Engineer: The target is the CRISPR-associated endoribonuclease Cas2: MKNYNFAYVFYDIGDKESEVGKRRVTKVFKICKKYFLHHQKSVFKGEITPANFIKFESEIKKVTDKNLDTITILRLFRQTDVKEIIIGENDSDKIFL

The starting design is an antibody Fv: VH: QVQLQESGPGLVKPSETLSLTCTVSGFKFEDFLWHWVRQAPGKGLEWLGVIVDEGIAAYNTPFTSRLTISVDTSKNQFSLKLSSVTAADTAVYYCARNDDSDDWHWGQGTLVTVSS VL: EIVLTQSPDFQSVTPKEKVTITCRASQSVSKFLHWYQQKPDQSPKLLIKHISTLMSGIPSRFSGSGSGTDFTLTINSLEAEDAATYYCQQNLQFPITFGQGTKLEIK

The two are predicted to dock like this:
Amino acid sequence: MKNYNFAYVFYDIGDKESEVGKRRVTKVFKICKKYFLHHQKSVFKGEITPANFIKFESEIKKVTDKNLDTITILRLFRQTDVKEIIIGENDSDKIFL
Amino acid sequence: QVQLQESGPGLVKPSETLSLTCTVSGFKFEDFLWHWVRQAPGKGLEWLGVIVDEGIAAYNTPFTSRLTISVDTSKNQFSLKLSSVTAADTAVYYCARNDDSDDWHWGQGTLVTVSS
Amino acid sequence: EIVLTQSPDFQSVTPKEKVTITCRASQSVSKFLHWYQQKPDQSPKLLIKHISTLMSGIPSRFSGSGSGTDFTLTINSLEAEDAATYYCQQNLQFPITFGQGTKLEIK
């Protein structure tokens, strides 16, 4: 049993100009913020237990449209398994608004 | 308050399938993690697996070939099936719930004896 | 798999005395270390979550401490109703694991 205690989450919500799409964007953002830290735009990351990851995956599946949305999740054993390089200013809350 | 209650046969013959149901009352089923844990007589606690309402499950490694956990949200129930049982599977079986704050609630437990 | 080893396995204690139970993890469990009390023929009861957070309704004589791999449950001034078996648990990683238990009896 492999235990991945860190993840990056990338999402791309389709039809986000419609009211239905806007609601999905809001719901996905809220769920990601519950489990992870906002990194930039539609990117979240952070530590997570395997148990909480199962809950996260379930919550995301309930609110996304399999035909319109793409959710990519990179699971890592720990944050240090990847070398992150940031070019530019990284204030995720300012950029997202 | 949430209440969990295990139910099922207390006696199972060797090589057959042990089947238990946990009935949940007082709370809606969603947004929680639902576990099975067992305790052989006079021994410690052994985690068997977990499920969520969408049916995503994880199992303890020794049980991956014999154990199935399933959920029926319309009945507020989740279930355990353990195939090919032996006397080593004799235990008190508990169902339990936890949330993302690690608040845990346990059922009362039910003894299952595997004997001819 | 993360192995939790408790010490002692058994302890007979005089009422009003201080009791210390230790739990050592085979690798770091971060904050995901919890303590349970189990009385005979009862289900486990969560006493302390996340090393030191006392659950609602648990007497203040119970406390938890530690970090990383070494953790301690303390009962200041043992009461007769504290006779039970105590387990540590980690849920940082699957499989979720428990210590082997520490049985406390009253002299």

How does it sit?

Analyst: All structures and binding effects here are computed, not measured. Numbering is sequential along each chain, with HC and LC marking the antibody's heavy and light chains.

HC Leu33, Val52, Glu54 and Ile56 lie along the Cas2 helix running through Ala51, Ile54, Lys55 and Ser58, and HC Asp53 forms a salt bridge with its Lys62. LC Leu92, Gln93 and Phe94, in CDR-L3, meet the target's N-terminal stretch, while LC Phe32 rests against Cas2 Thr49.

Engineer: HC Leu33 touches Cas2 Ala51, Ile54 and Lys55. What does L33D do?

Analyst: The modelled interface deteriorates, and the mutant has no reliable placement. Despite the nearby lysine, this patch probably favors a nonpolar side chain over a partly buried carboxylate.

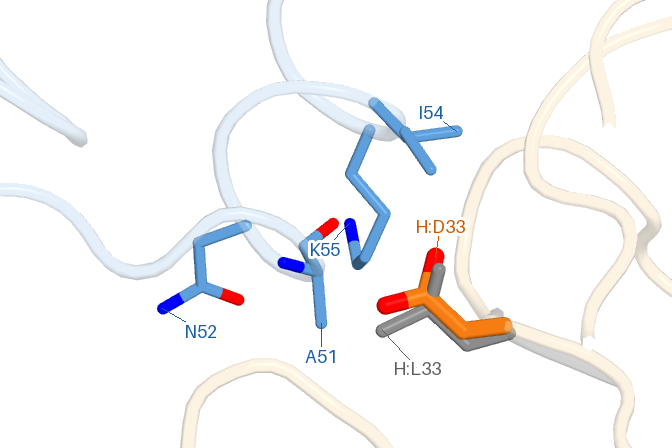
HC L33D overlaid on the earlier pose, with the old side chain gray, the new one orange, and Cas2 Ala51, Asn52, Ile54 and Lys55 blue. Throughout, dashed lines are the polar contacts of just the one model drawn; a bond that most other predictions lack is treated as absent in the text.

Engineer: LC Gln93 contacts Cas2 Asn3 and hydrogen-bonds to Asn5. What about Q93R?

Analyst: The modelled interface deteriorates, leaving the binding arrangement uncertain. Arginine may be too long for the space glutamine occupies.

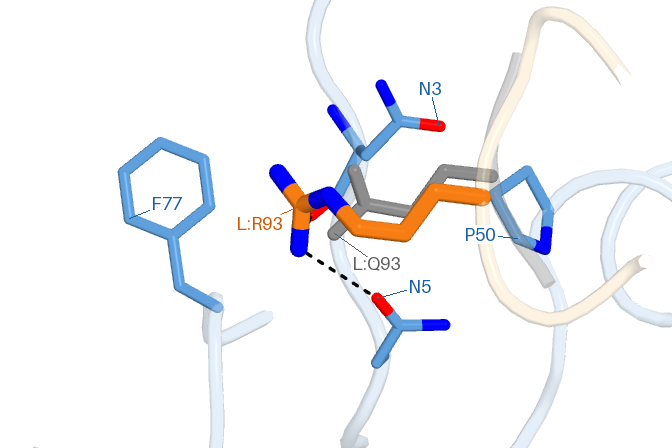
LC Q93R with Cas2 Asn3, Asn5, Pro50 and Phe77.

Engineer: And LC L92Y+Q93V+P95I? Besides those Gln93 contacts, Leu92's backbone bonds to Cas2 Asn5, and Pro95 grazes Cas2 Met1.

Analyst: The modelled interface is about unchanged, so the start remains the current lead. LC Tyr92 keeps the backbone bond and leans on Cas2 Asn5 and Glu47. LC Val93 still touches Asn3 but loses its Asn5 bond, and Ile95 makes no lasting contact. Gains and losses may cancel.

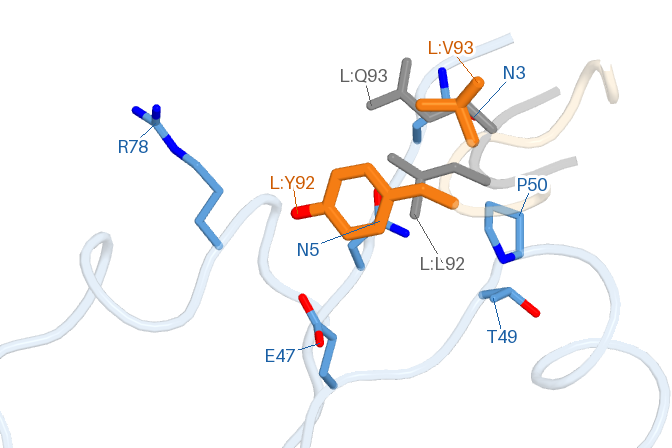
LC L92Y+Q93V near Cas2 Asn3, Asn5 and Glu47.

Engineer: Take HC D31R + HC D100E + LC F94R. HC Asp31 bonds through its backbone to Cas2 Lys55 and sits near Glu59, while HC Asp100 skims Cas2 Lys34, Asn52 and Lys55. LC Phe94 nestles among Cas2 Met1, Pro50, Ala51 and Ile54, its backbone bonded to Asn3.

Analyst: The modelled interface deteriorates, and no dependable pose emerges. Putting a charge in Phe94's hydrophobic site is a plausible cause, though the mutations aren't separated.

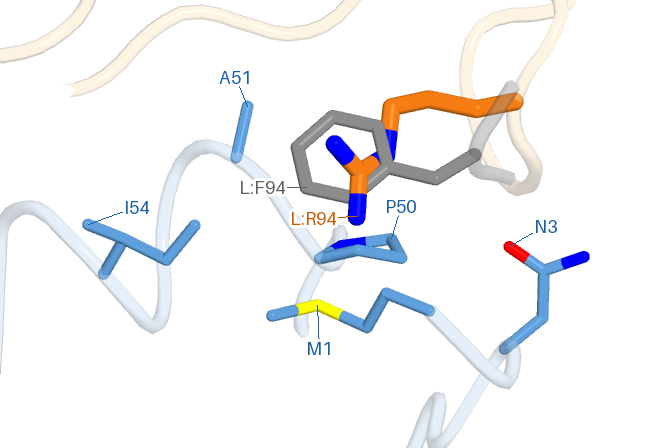
LC F94R with Cas2 Met1, Asn3, Pro50, Ala51 and Ile54.

Engineer: What about LC F94K alone, at that same site?

Analyst: Again the modelled interface deteriorates, without a settled placement. This isolates the position and suggests that a flexible, charged chain cannot replace the ring against that nonpolar cluster.

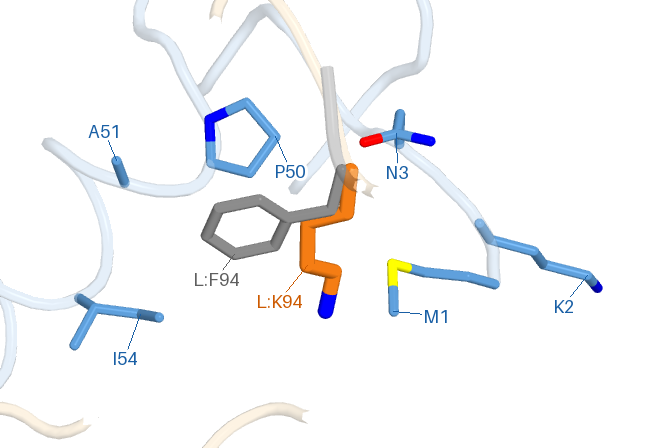
LC F94K overlaid on the earlier pose, near Cas2 Met1, Pro50, Ala51 and Ile54.

Engineer: LC Pro95 only brushes Cas2 Met1. How does P95Y fare?

Analyst: The modelled interface deteriorates, and the antibody can't be placed with confidence. Proline may help shape CDR-L3 so that its neighbors face the target.

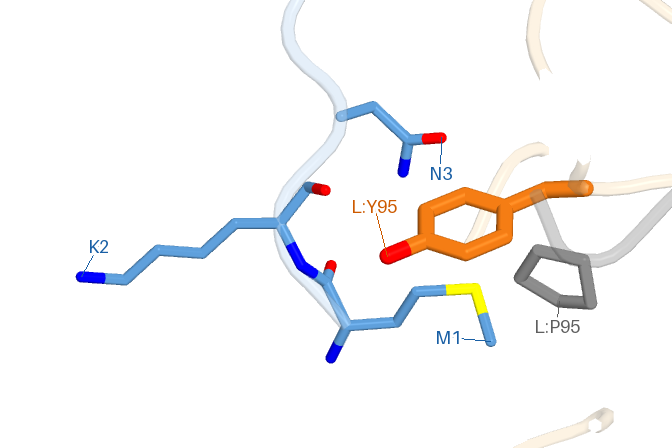
LC P95Y overlaid on the earlier pose, with Cas2 Met1, Lys2 and Asn3.

Engineer: And LC P95F, replacing the same proline?

Analyst: The modelled interface deteriorates here too, with no trustworthy pose. Since isoleucine is tolerated in the earlier combination, the trouble may be aromatic bulk more than the loss of proline itself.

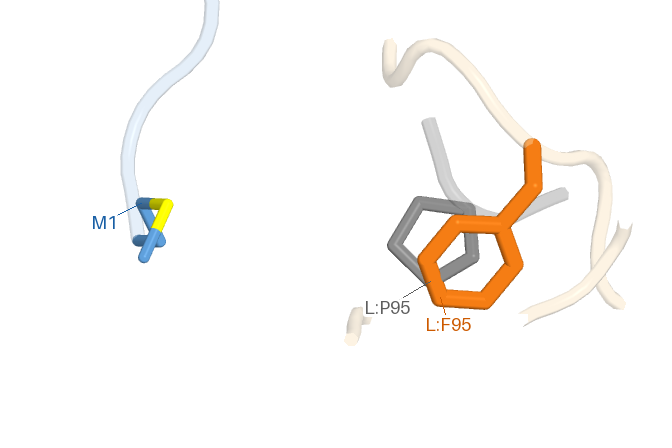
LC P95F with Cas2 Met1.

Engineer: HC Glu54, in CDR-H2, lies against Cas2 Ser58 and Lys62. What does E54D do?

Analyst: The modelled interface improves greatly, and this mutant becomes the current lead. HC Asp54 hydrogen-bonds to Ser58, probably because the shorter chain positions its carboxylate better. Neighbors adjust too: HC Glu30 takes over the backbone bond to Cas2 Lys55, HC Asp31 leaves the like-charged Cas2 Glu59, and HC Val52 and Asp100 reach Cas2 Lys55 and Tyr35, respectively.

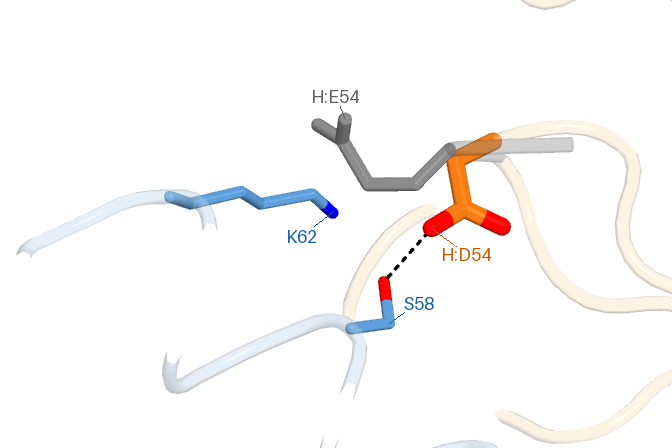
HC E54D with Cas2 Ser58 and Lys62.

Engineer: HC Ala57 has no persistent contact with Cas2. What happens with A57I?

Analyst: The modelled interface deteriorates sharply. Isoleucine doesn't engage the target either. HC Val52 loses Cas2 Lys55 and HC Asp100 gains a backbone bond to Cas2 Asn52, but these contacts don't explain so large a drop.

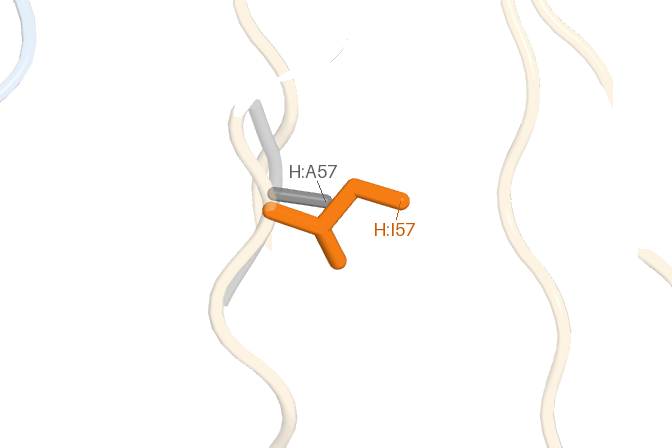
HC A57I, with no Cas2 residue close enough to draw.

Engineer: In the current lead, LC Phe32 covers Cas2 Glu47 and Thr49. How about F32T?

Analyst: The modelled interface deteriorates greatly. Threonine makes no stable contact, and several HC contacts with Cas2 Lys55 and Tyr35 vanish. The ring's reach may help hold the whole Fv in position.

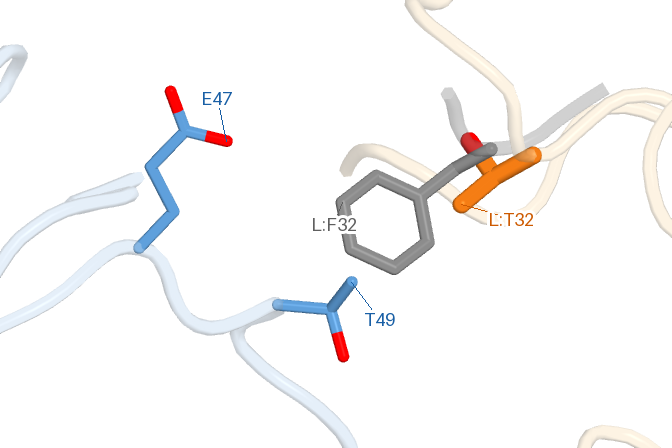
LC F32T with Cas2 Glu47 and Thr49.

Engineer: Consider HC L33V + HC V52Q + LC S30K. Leu33 now touches Cas2 Ala51 and Lys55, Val52 touches Cas2 Ile54 and Lys55, and Ser30 hydrogen-bonds to Cas2 Glu47.

Analyst: The modelled interface deteriorates markedly. LC Lys30 forms a salt bridge with Glu47 and HC Gln52 extends to Cas2 Ser58, but HC Val33 loses Ala51, LC Phe32 loses Glu47, and LC Gln93 loses its bond to Cas2 Asn5. The new ion pair apparently cannot offset a poorer fit, though no single mutation can be blamed.

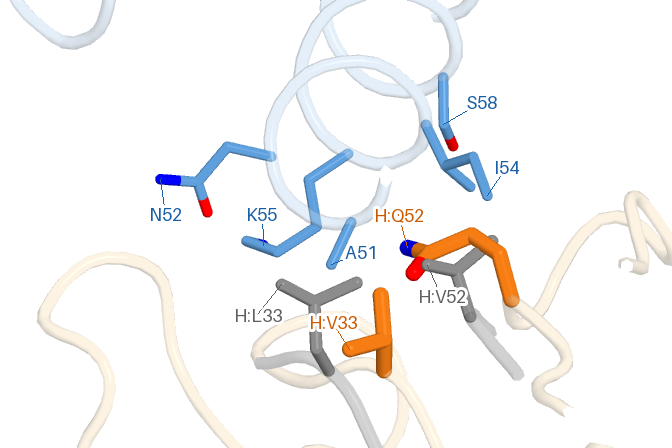
HC L33V+V52Q near Cas2 Ala51, Ile54, Lys55 and Ser58.

Engineer: LC Leu92 touches Cas2 Asn5 and bonds to it through the backbone. What does L92F do?

Analyst: The modelled interface improves, so L92F joins HC E54D in the current lead. LC Phe92 keeps both Asn5 interactions and also reaches Cas2 Glu47. Its flat ring probably covers these strand residues better. Tyrosine makes the same contacts in the earlier combination, where the other mutations may mask a benefit.

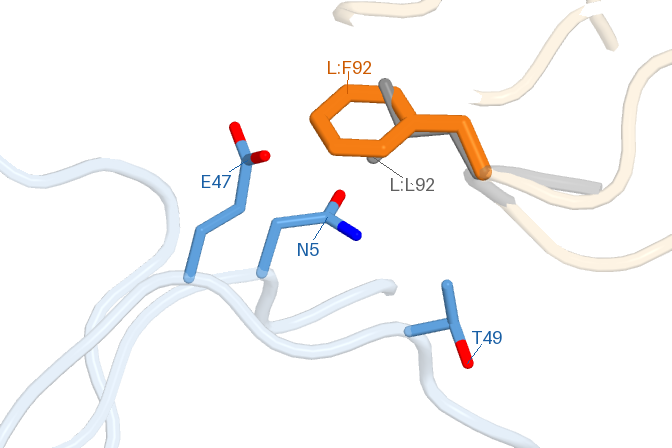
LC L92F with Cas2 Asn5, Glu47 and Thr49.

Engineer: What about HC L33F + HC D99T + LC F92L? Leu33 contacts Cas2 Ala51 and Lys55, Asp99 grazes Cas2 Asn52, and Phe92 has the contacts you just described.

Analyst: The modelled interface deteriorates severely, and no clear pose remains. Reverting LC Phe92 presumably gives up its gain, and HC Phe33 may crowd the helix, but each mutation's share is unknown.

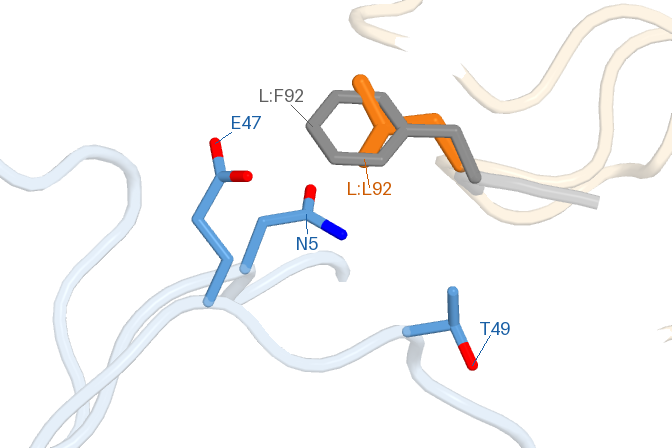
LC F92L with Cas2 Asn5, Glu47 and Thr49.

Engineer: HC Asp100, in CDR-H3, rests against Cas2 Lys34 and Tyr35. How does D100P fare?

Analyst: The modelled interface holds about level, and the current lead stays. Proline keeps both contacts and adds a backbone bond to Cas2 Asn52, so the negative charge seems dispensable even beside a lysine.

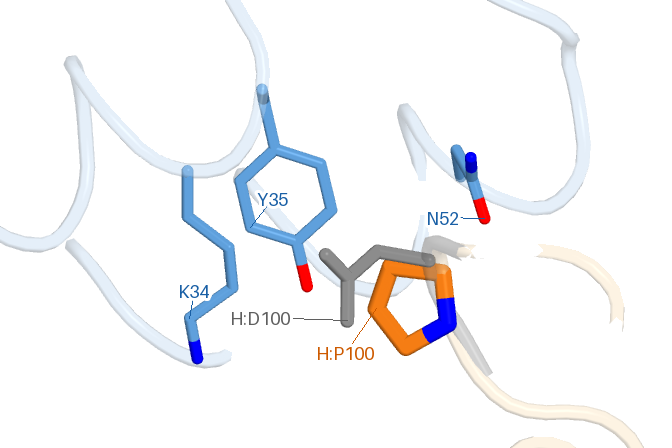
HC D100P with Cas2 Lys34, Tyr35 and Asn52.

Engineer: HC Val52 sits against Cas2 Ile54 and Lys55. What does V52W do?

Analyst: The modelled interface deteriorates steeply. Tryptophan touches Cas2 Ala51 and Ile54 and bonds to the Ala51 backbone, but HC Asp54 loses its bond to Cas2 Ser58, and LC Phe94 loses Ile54. The large ring probably makes its contacts by displacing more useful ones.

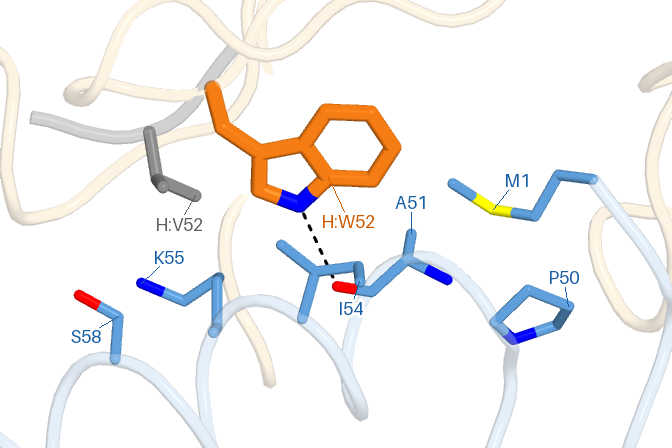
HC V52W near Cas2 Ala51, Ile54, Lys55 and Ser58.

Engineer: And HC D54L + LC F32H + LC F92N? Asp54 bonds to Cas2 Ser58, Phe32 covers Cas2 Glu47 and Thr49, and Phe92 meets Cas2 Asn5 and Glu47.

Analyst: The modelled interface deteriorates greatly, with no convincing placement. Leucine's side chain cannot hydrogen-bond, and both phenyl rings give way to smaller, more polar groups. Any of these could contribute.

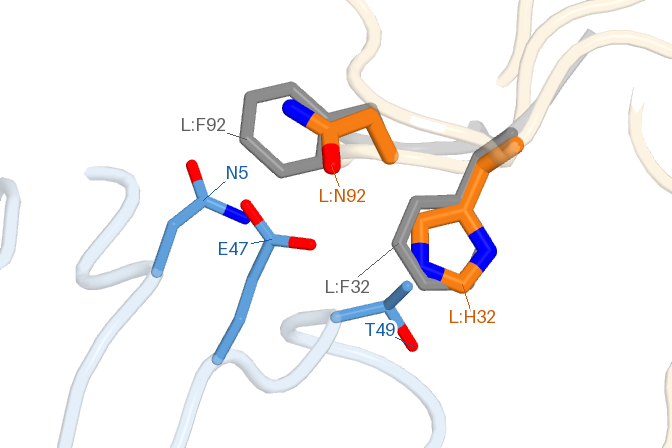
LC F32H+F92N overlaid on the earlier pose, with Cas2 Asn5, Glu47 and Thr49.

Engineer: What about HC I56S + HC D100P + LC F32Y? Ile56 touches Cas2 Ile54, Asp100 touches Cas2 Lys34 and Tyr35, and Phe32 touches Cas2 Glu47 and Thr49.

Analyst: The modelled interface improves, and all three enter the current lead. LC Tyr32 keeps the ring's contacts, HC Ser56 only skims Ile54, and HC Pro100 retains Tyr35 while bonding through its backbone to Cas2 Asn52. D100P alone changes little, so the gain probably involves the other mutations or the combination. The contacts don't settle which.

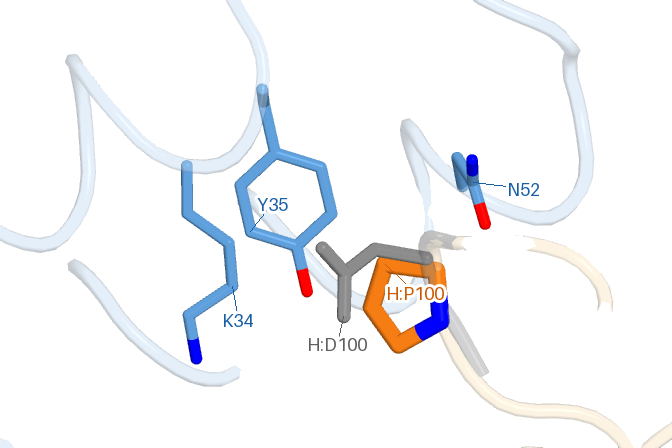
HC D100P with Cas2 Lys34, Tyr35 and Asn52.

Engineer: Which design comes out best overall?

Analyst: That one, carrying HC E54D+I56S+D100P and LC F32Y+L92F. Its modelled interface improves greatly on the start and is confidently predicted. Its sequence is: VH: QVQLQESGPGLVKPSETLSLTCTVSGFKFEDFLWHWVRQAPGKGLEWLGVIVDDGSAAYNTPFTSRLTISVDTSKNQFSLKLSSVTAADTAVYYCARNDPSDDWHWGQGTLVTVSS VL: EIVLTQSPDFQSVTPKEKVTITCRASQSVSKYLHWYQQKPDQSPKLLIKHISTLMSGIPSRFSGSGSGTDFTLTINSLEAEDAATYYCQQNFQFPITFGQGTKLEIK

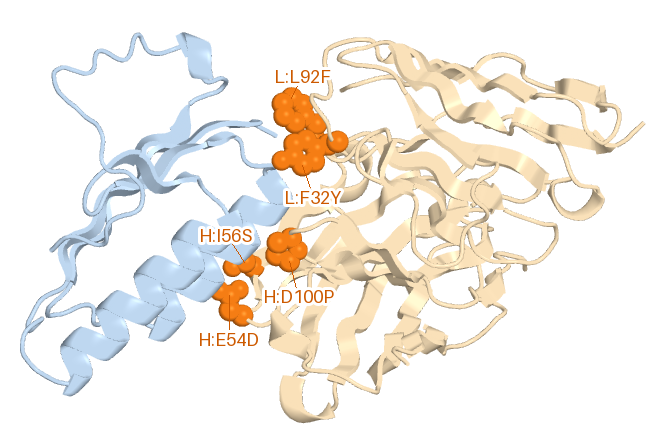
The whole final complex, with Cas2 pale blue, the antibody pale orange and side chains that differ from the start as orange spheres.

Engineer: So what does Cas2 want from a binder?

Analyst: On the LC, the predictions favor aromatic rings: Phe94 against Cas2 Met1, Pro50, Ala51 and Ile54, Phe92 over Cas2 Asn5 and Glu47, and phenylalanine or tyrosine at position 32 over Cas2 Glu47 and Thr49. LC Gln93 and Ser30 supply neutral hydrogen bonds to Asn5 and Glu47.

On the HC, they favor modest nonpolar side chains, Leu33 and Val52, against the target helix, and short acids, Asp53 and Asp54, facing Cas2 Lys62 and Ser58. HC position 100 accepts aspartate or proline.

They disfavor an acid at HC 33, positive charge at LC 93 or 94, a small residue at LC 32, aromatics at LC 95, and extra bulk at HC 52 or 57. Here, a new salt bridge or hydrogen bond does not ensure better predicted binding when the surrounding fit is disturbed.